# A minibinder against Streptococcus PTS sugar transporter subunit IIA

The binder covered a patch of helices and loops on the Streptococcus PTS sugar transporter subunit IIA, with a hydrophobic middle and charged edges. This 78-residue minibinder made most of its contacts through its second helix. All structures and effects on binding here came from computation, not experiment.

Target sequence: MFERHLVNFSQETYQNKYQVIESTGHLPNKHIDNADLYIQDVKEREDAVPTYIGFGIAIPHAVSEGVKEPFVIYRKLKEPLIWSEDSEKVSHIFMIGVPKDKGSKQHLKIISELSKSLMREDYRNQLLHAENEDSVYRLLQQIEERLS

Starting binder: REFEISVDDLPGIDEDELKEIVDIFNGDNDFFEATIKKDGDKLSIVFTINSKDEEEAEILPYYAQIRVTDLIKYFRNR

Predicted complex (target, then binder):
């Protein structure tokens, strides 16, 4: 679910959250069978209610037929980006995909555990201030242990 | 402290399904308690925050809104 190659510090800037979602969904990811479908499903979910969760963090996600196994992509944006109509800026992205079949409740559990971890000030500060992708990956593995 | 999420804009949910959602929230955490509010024909969920941590309180309305949206989609598609 959390894999080292799904941790990415972006070298580019983006004009809007939809460009971020599109770019992030096209990153190499063996858990995605149909990237265009997955990206479309994430954009549709984001349009229902924006996934800004505070502290510069967004969690764009979808249950999608384009996804064959659950995954979380972490991405640090090069520049903060407005994510909601309230002008809330995001620098940290957790983009989540879950297969549409019997895994419907999986995204609820993933979202719950990720959000609970981010509510802890000590964990959140370590994650958001991590200087490299390896440090982020090690912190994300702590969440995966709680999911098992 | 409280906040409220309206479910009128999310069609396809009935009161029994809303009760299941509320039971999931109340079984999954201890940082808020969820109850159903009925105002005429309008349904909403009222969340009472149990946490005294200001940073948790800042995240909780965003978390709840995301979870409500996802849970309603789950019930519509099962």
């Amino acid at each position: 679910m959390f894999e080292r190659h799904l941790v990415n510090f972006s070298q580019e800037t983006y004009q809007n959250k939809y460009q971020v979602i599109e770019s992030t969904g096209h990153l190499p990811n063996k858990h995605i069978d149909n990237a265009d479908l997955y990206i479309q499903d994430v954009k549709e979910r984001e349009d229902a209610v924006p996934t800004y969760i505070g502290f510069g963090i967004a969690i764009p996600h979808a249950v999608s037929e384009g996804v064959k196994e659950p995954f979380v992509i972490y991405r640090k944006l090069k520049e903060p980006l407005i994510w909601s109509e309230d002008s809330e800026k995001v620098s940290h992205i957790f983009m989540i995909g879950v297969p549409k079949d019997k895994g419907s409740k999986q995204h609820l559990k993933i979202i719950s555990e990720l959000s609970k971890s981010l509510m802890r000030e000590d964990y959140r500060n370590q994650l958001l201030h991590a200087e490299n992708e390896d440090s982020v990956y090690r912190l994300l593995q702590q969440i995966e242990e709680r999911l098992s | 402290r409280e906040f409220e999420i309206s479910v009128d804009d999310l069609p396809g949910i009935d009161e029994d399904e809303l009760k299941e959602i509320v039971d999931i929230f109340n079984g999954d955490n201890d940082f808020f308690e969820a109850t159903i509010k009925k105002d005429g024909d309008k349904l909403s969920i009222v969340f009472t925050i149990n946490s005294k941590d200001e940073e948790e309180a800042e995240i909780l309305p965003y978390y709840a809104q995301i979870r409500v949206t996802d849970l309603i989609k789950y019930f519509r598609n099962r």

## The second helix and its edges

Y63R+T69N+Y74F changed binder residues that lay against target Ser115 and Met119, Arg45 and Val49, and Ser104 and Lys105, respectively. It seemed to hurt predicted binding badly. No reliable complex emerged; burying a charge at position 63 may have been costly, but that substitution was not isolated.

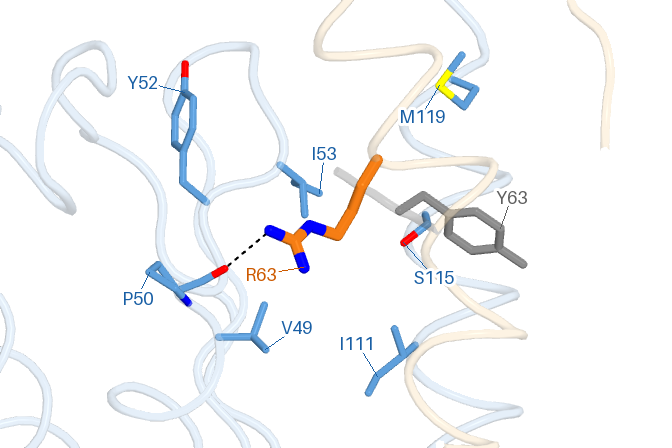
Y63R near target Ile53, Ser115 and Met119, with the old side chain gray, the new one orange and target residues blue. These views use one predicted model apiece and draw its polar contacts as dashes; only those that persist from model to model count as bonds in the text.

In E56Y+Q65N+Y74N, the old glutamate had grazed target Met119, the glutamine had rested on Val49, and the tyrosine on Ser104 and Lys105. Set against the running best, its modelled binding was inferior. Binder Tyr56 packed against target Met119 and Asn74 hydrogen-bonded to target Ser104, but Asn65 scarcely reached its valine, and binder Glu55 and Asp28 lost their salt bridges.

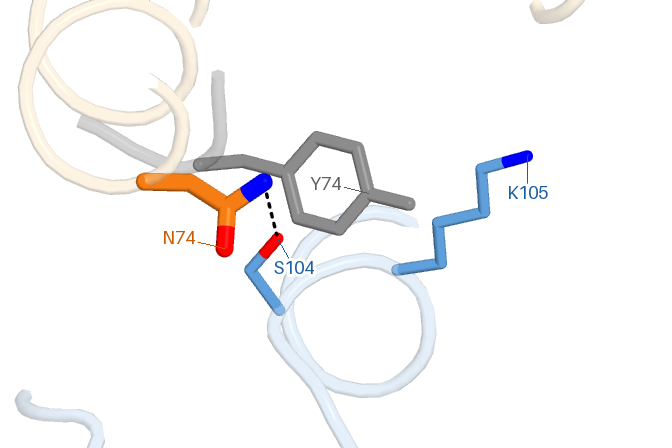
Y74N beside target Ser104 and Lys105.

Q65S changed only the glutamine on target Val49. This variant was predicted to be a weaker binder than the running best. Serine, like asparagine, only brushed the valine, suggesting that the position needed reach.

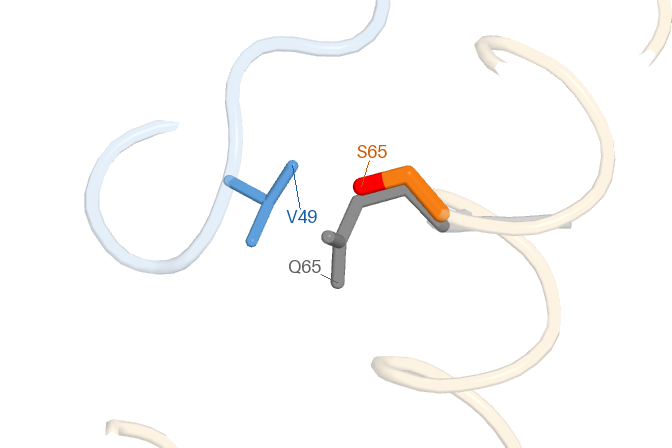
Q65S beside target Val49.

D28N+E56R+L71M replaced an aspartate bonded to target Ser112 and Lys116, the glutamate near Met119, and a leucine on Leu108. The result was a looser predicted binder, with no dependable pose. Removing the aspartate's charge was one possible cause among several.

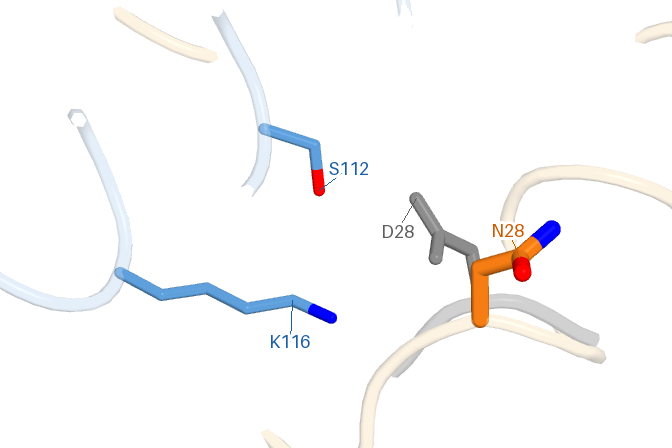
D28N beside target Ser112 and Lys116.

E55D shortened a glutamate that touched target Phe55 and paired with Arg124, close to the like-charged Glu121. Predicted binding went up, and this became the running best. Binder Asp55 kept those contacts and also packed against the arginine. Binder Ile59, Tyr62 and Tyr63 gained target Leu118, Gly54 and Ile111, respectively, so the shorter acid perhaps let the helix settle closer, although binder Asp28 lost its bonds.

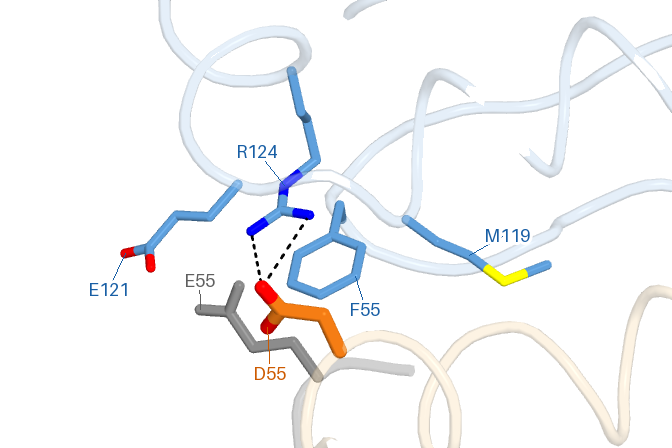
E55D among target Phe55, Met119, Glu121 and Arg124.

## The target's Ile53 loop and Met119 helix

Y62N removed a ring that lay along target Tyr52, Ile53 and Gly54 and hydrogen-bonded to Glu88. It left the predicted hold about as it was and was not kept. The asparagine hydrogen-bonded to the target's Ile53 backbone, which may have offset the lost contacts.

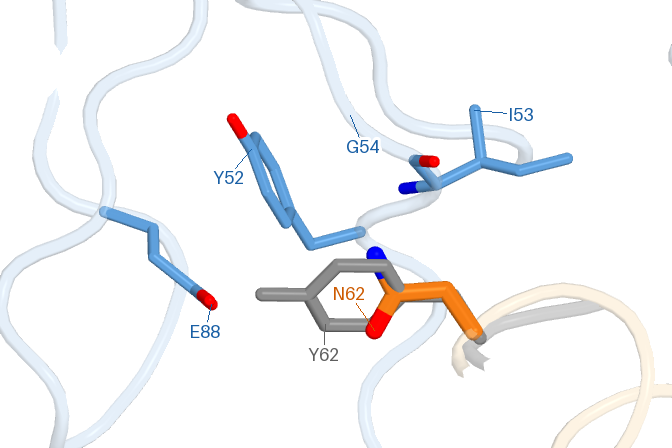
Y62N beside target Tyr52, Ile53, Gly54 and Glu88.

F31M+Y62R+Y63I replaced that same ring, a phenylalanine on target Lys116 and Met119, and a tyrosine on Ile111, Ser112 and Ser115. It seemed hardly to matter for computed binding and was set aside. Binder Arg62 paired with target Glu88, Ile63 met target Ile53, Ile111 and Ser115, and Met31 touched target Ser112 and Lys116, apparently an even trade.

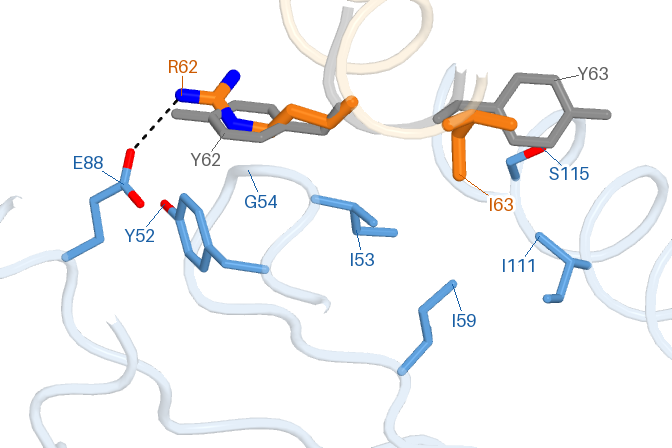
Y62R+Y63I near target Ile53, Glu88, Ile111 and Ser115.

F31N+E56A+E58Q altered the phenylalanine on target Lys116 and Met119, plus glutamates on Met119 and Phe55. Its predicted binding was practically indistinguishable from the running best, which stayed. Binder Asn31 made little contact, but Ala56 and Gln58 kept their partners, and Asp28 regained hydrogen bonds, possibly compensating.

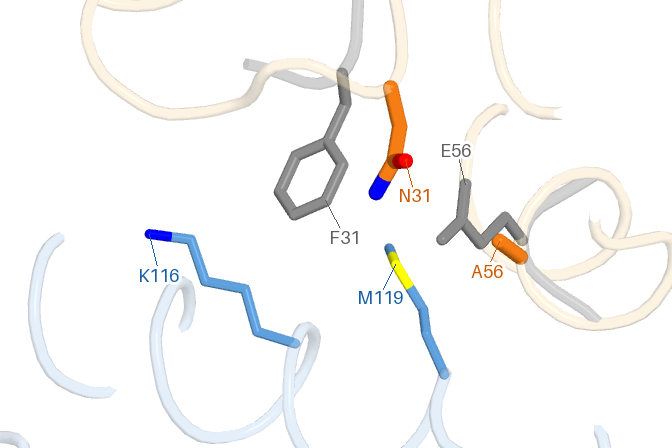
F31N+E56A beside target Lys116 and Met119.

## From target Arg45 across to Arg124

K73R+Y74L+F75I changed a lysine on target Arg45, a tyrosine on Ser104, and a phenylalanine without lasting target contact. The variant was a stronger predicted binder and became the running best. Binder Arg73 formed a salt bridge with target Glu44 despite the neighboring positive Arg45, Leu74 added target His107, and Ile66 gained a backbone hydrogen bond to target Arg45. Any of these could have contributed.

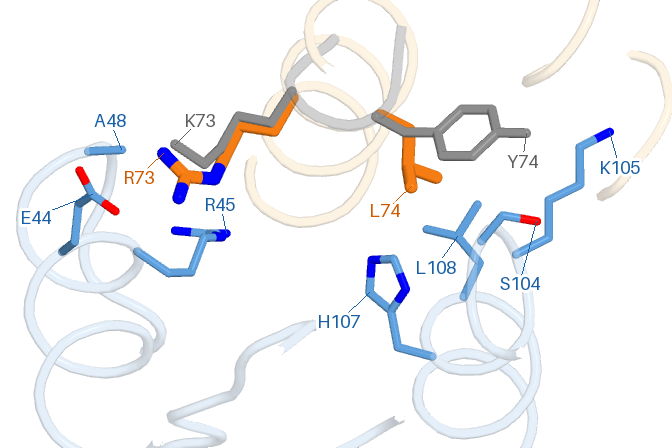
K73R+Y74L near target Glu44, Arg45, Ser104 and His107.

Y62H+I66R+D70L replaced the tyrosine on the target's Ile53 loop, an isoleucine among target Thr51, Ile53 and Ile59, and an aspartate bonded to target Arg45 and His61. The resulting binder was predicted to be far looser and could not be placed reliably. Putting charge in a hydrophobic site and a hydrocarbon in a polar one plausibly mismatched both.

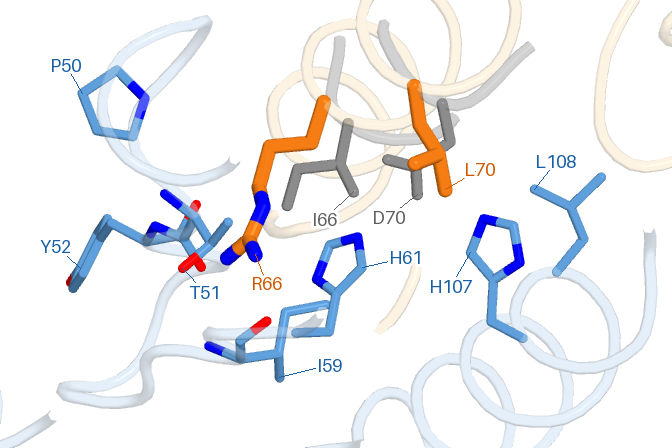
I66R+D70L laid onto the earlier design's pose, near target Thr51, Ile59, His61 and His107.

D53M+E56D+E58Y changed three binder acids, the first skimming target Met119, the second packed against it, and the third on target Phe55. Modelled binding went down. Binder Met53 still hardly touched, Tyr58 hydrogen-bonded to the target's Phe55 backbone, and Asp56 paired with target Arg124. Binder Asp55 lost packing, perhaps through competition for that arginine.

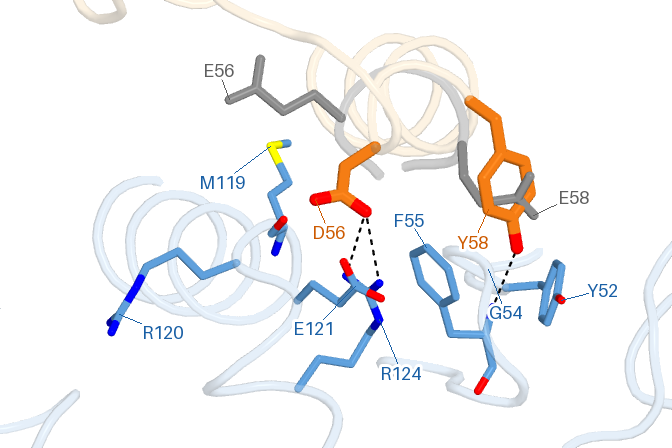
E56D+E58Y near target Phe55, Met119 and Arg124.

E58D+I66T+D70E altered the glutamate on target Phe55, the isoleucine among target Thr51, Ile53 and Ile59, and the aspartate bridging target Arg45 and His61. It left the expected hold much looser, with no trustworthy pose. Even these modest changes may have spoiled a close fit at binder positions 66 and 70.

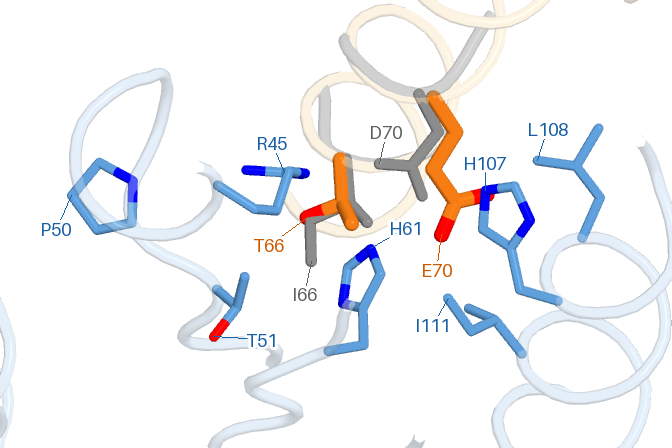
I66T+D70E overlaid on the earlier design's pose, near target Arg45, Thr51 and His61.

R67L replaced an arginine that just grazed target Leu108. It seemed to make little difference to predicted binding and was not retained. The new leucine did pack against target Leu108, so added contact alone did not ensure a gain.

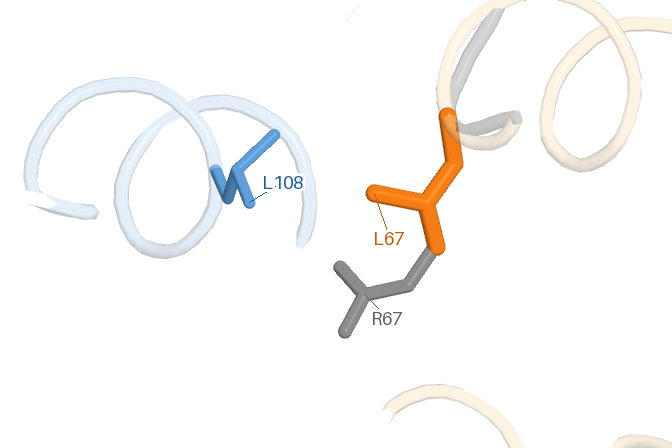
R67L beside target Leu108.

D55K+E56S+Q65I changed the aspartate on target Phe55 and Arg124, the glutamate on Met119, and the glutamine on Val49. Against the running best, its computed binding was inferior. Binder Ser56 and Ile65 kept their partners, but Lys55 made only glancing contact, making the charge reversal and lost salt bridge the likeliest cause.

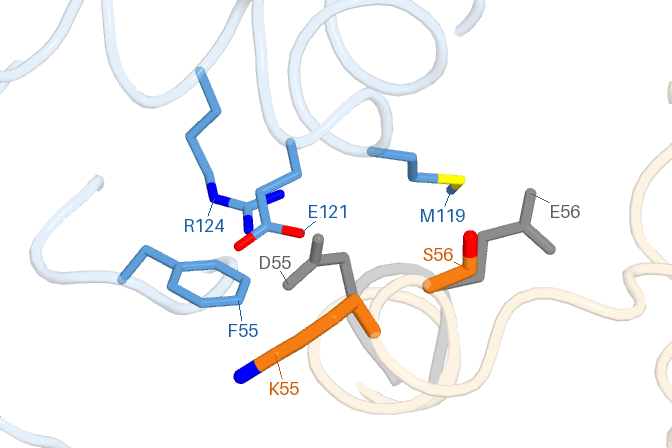
D55K+E56S among target Phe55, Met119, Glu121 and Arg124.

## The center, between target Ser115 and Ile53

D8N+D28M+Y63H replaced two aspartates then lacking steady target contact and the tyrosine on target Ile111, Ser112 and Ser115. This variant was a stronger binder in the model and became the running best. Binder His63 kept the packing and added a hydrogen bond to target Ser115, Met28 reached target Leu108, and Asp30 bonded to target Ser112. Either the new bonds or the new packing could have helped.

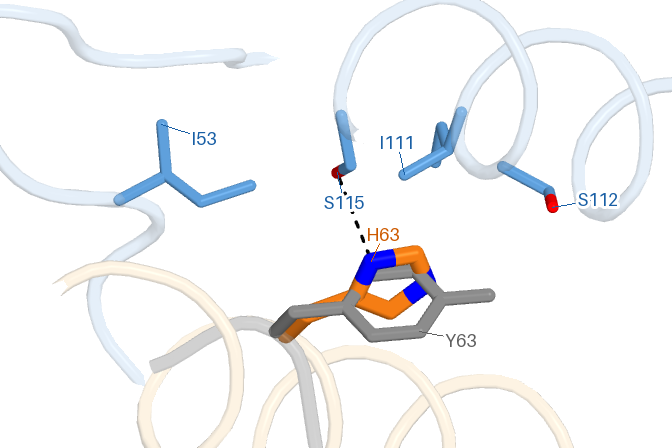
Y63H near target Ile53, Ile111, Ser112 and Ser115.

L10Y+E56T+I59F changed a leucine with no regular target partner, the glutamate on target Met119, and an isoleucine nestled among target Ile53, Phe55, Leu118 and Met119. The result was a far looser predicted binder. Binder Phe59 touched target Ser115 instead of Leu118, while Tyr10 and Thr56 barely reached the target. The ring may have been too bulky to seat properly.

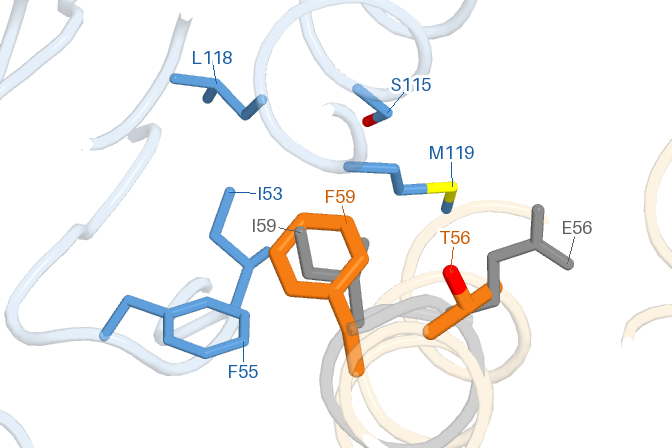
E56T+I59F among target Ile53, Phe55, Ser115, Leu118 and Met119.

I59M+Y62D+I66R changed three binder residues that all touched target Ile53, and also Leu118, Glu88 and Thr51, respectively. Predicted binding fell steeply, and no convincing pose remained. Arginine at 66 was again a suspect, as was an acid facing target Glu88.

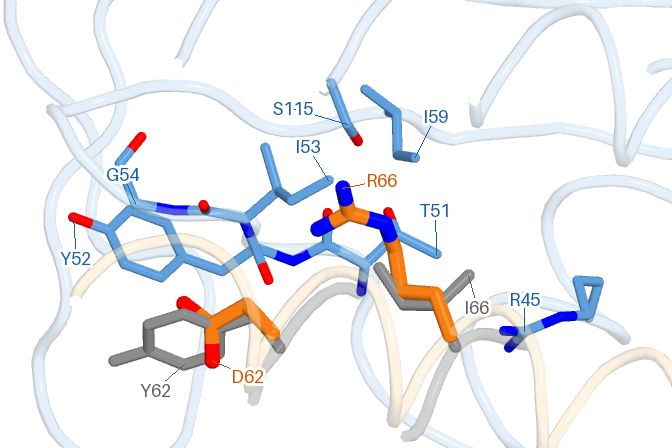
Y62D+I66R laid onto the earlier design's pose, near target Thr51, Tyr52, Ile53 and Ile59.

D30T+Y62F+Q65R replaced the hydrogen-bond partners of target Ser112 and Glu88, plus the glutamine on Val49. It left the modelled hold far looser. Binder Arg65 stayed on its valine, but Thr30 lost contact, Phe62 lost target Gly54 and Glu88, and binder Ile59 left target Leu118. Losing the Glu88 bond was probably not the whole explanation, since Y62N had tolerated that.

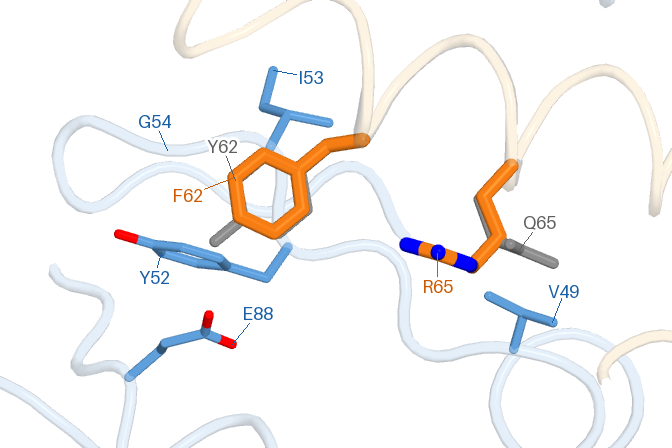
Y62F+Q65R near target Val49, Tyr52, Ile53 and Glu88.

Y62N, now on the updated running best, again removed the tyrosine spanning the target's Ile53 loop and Glu88. It seemed to leave predicted binding about level and was not adopted. The asparagine once more bonded to the target's Ile53 backbone, plausibly making up for lost packing.

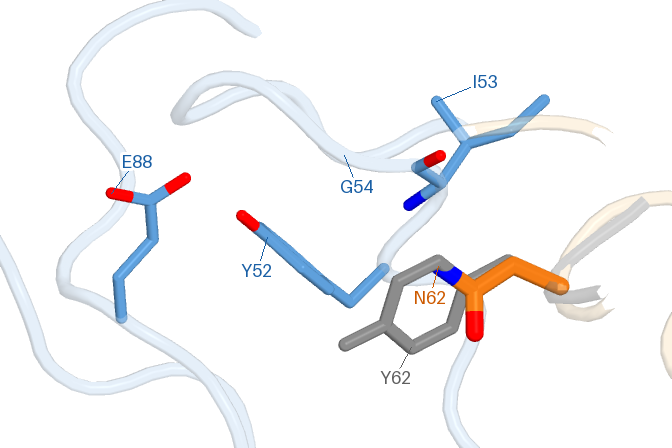
Y62N with target Tyr52, Ile53, Gly54 and Glu88.

## The whole interface

The best design combined E55D, K73R+Y74L+F75I and D8N+D28M+Y63H. It was predicted to bind far better than the start, with a confidently modelled interface, although the salt bridge from binder Arg73 to target Glu44 did not persist.

Final binder: REFEISVNDLPGIDEDELKEIVDIFNGMNDFFEATIKKDGDKLSIVFTINSKDEDEAEILPYHAQIRVTDLIRLIRNR

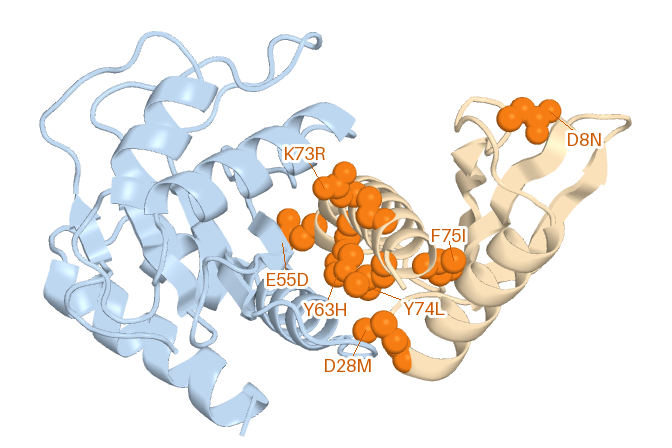
The final complex, with the target pale blue, the binder pale orange and side chains that differ from the start as orange spheres.

The predictions favored a helix with isoleucines at binder positions 59 and 66 against the target's hydrophobic middle, flanked by short acids: Asp55 for target Arg124, and Asp70 for target Arg45 and His61. Position 65 needed enough length to reach target Val49. Of these preferences, only those at 55 and 65 rested on single substitutions. Binder Met28, His63, Arg73 and Leu74 belonged to favored combinations, supplying packing at the edges and a central hydrogen bond.

Position 62 accepted tyrosine, asparagine or, in combination, arginine, each making a polar contact, and positions 31 and 67 were also tolerant. The predictions disfavored short side chains at 65, and combinations that put lysine at 55, phenylalanine at 59, arginine at 63, or a polar or charged residue at 66, or that replaced binder Asp70.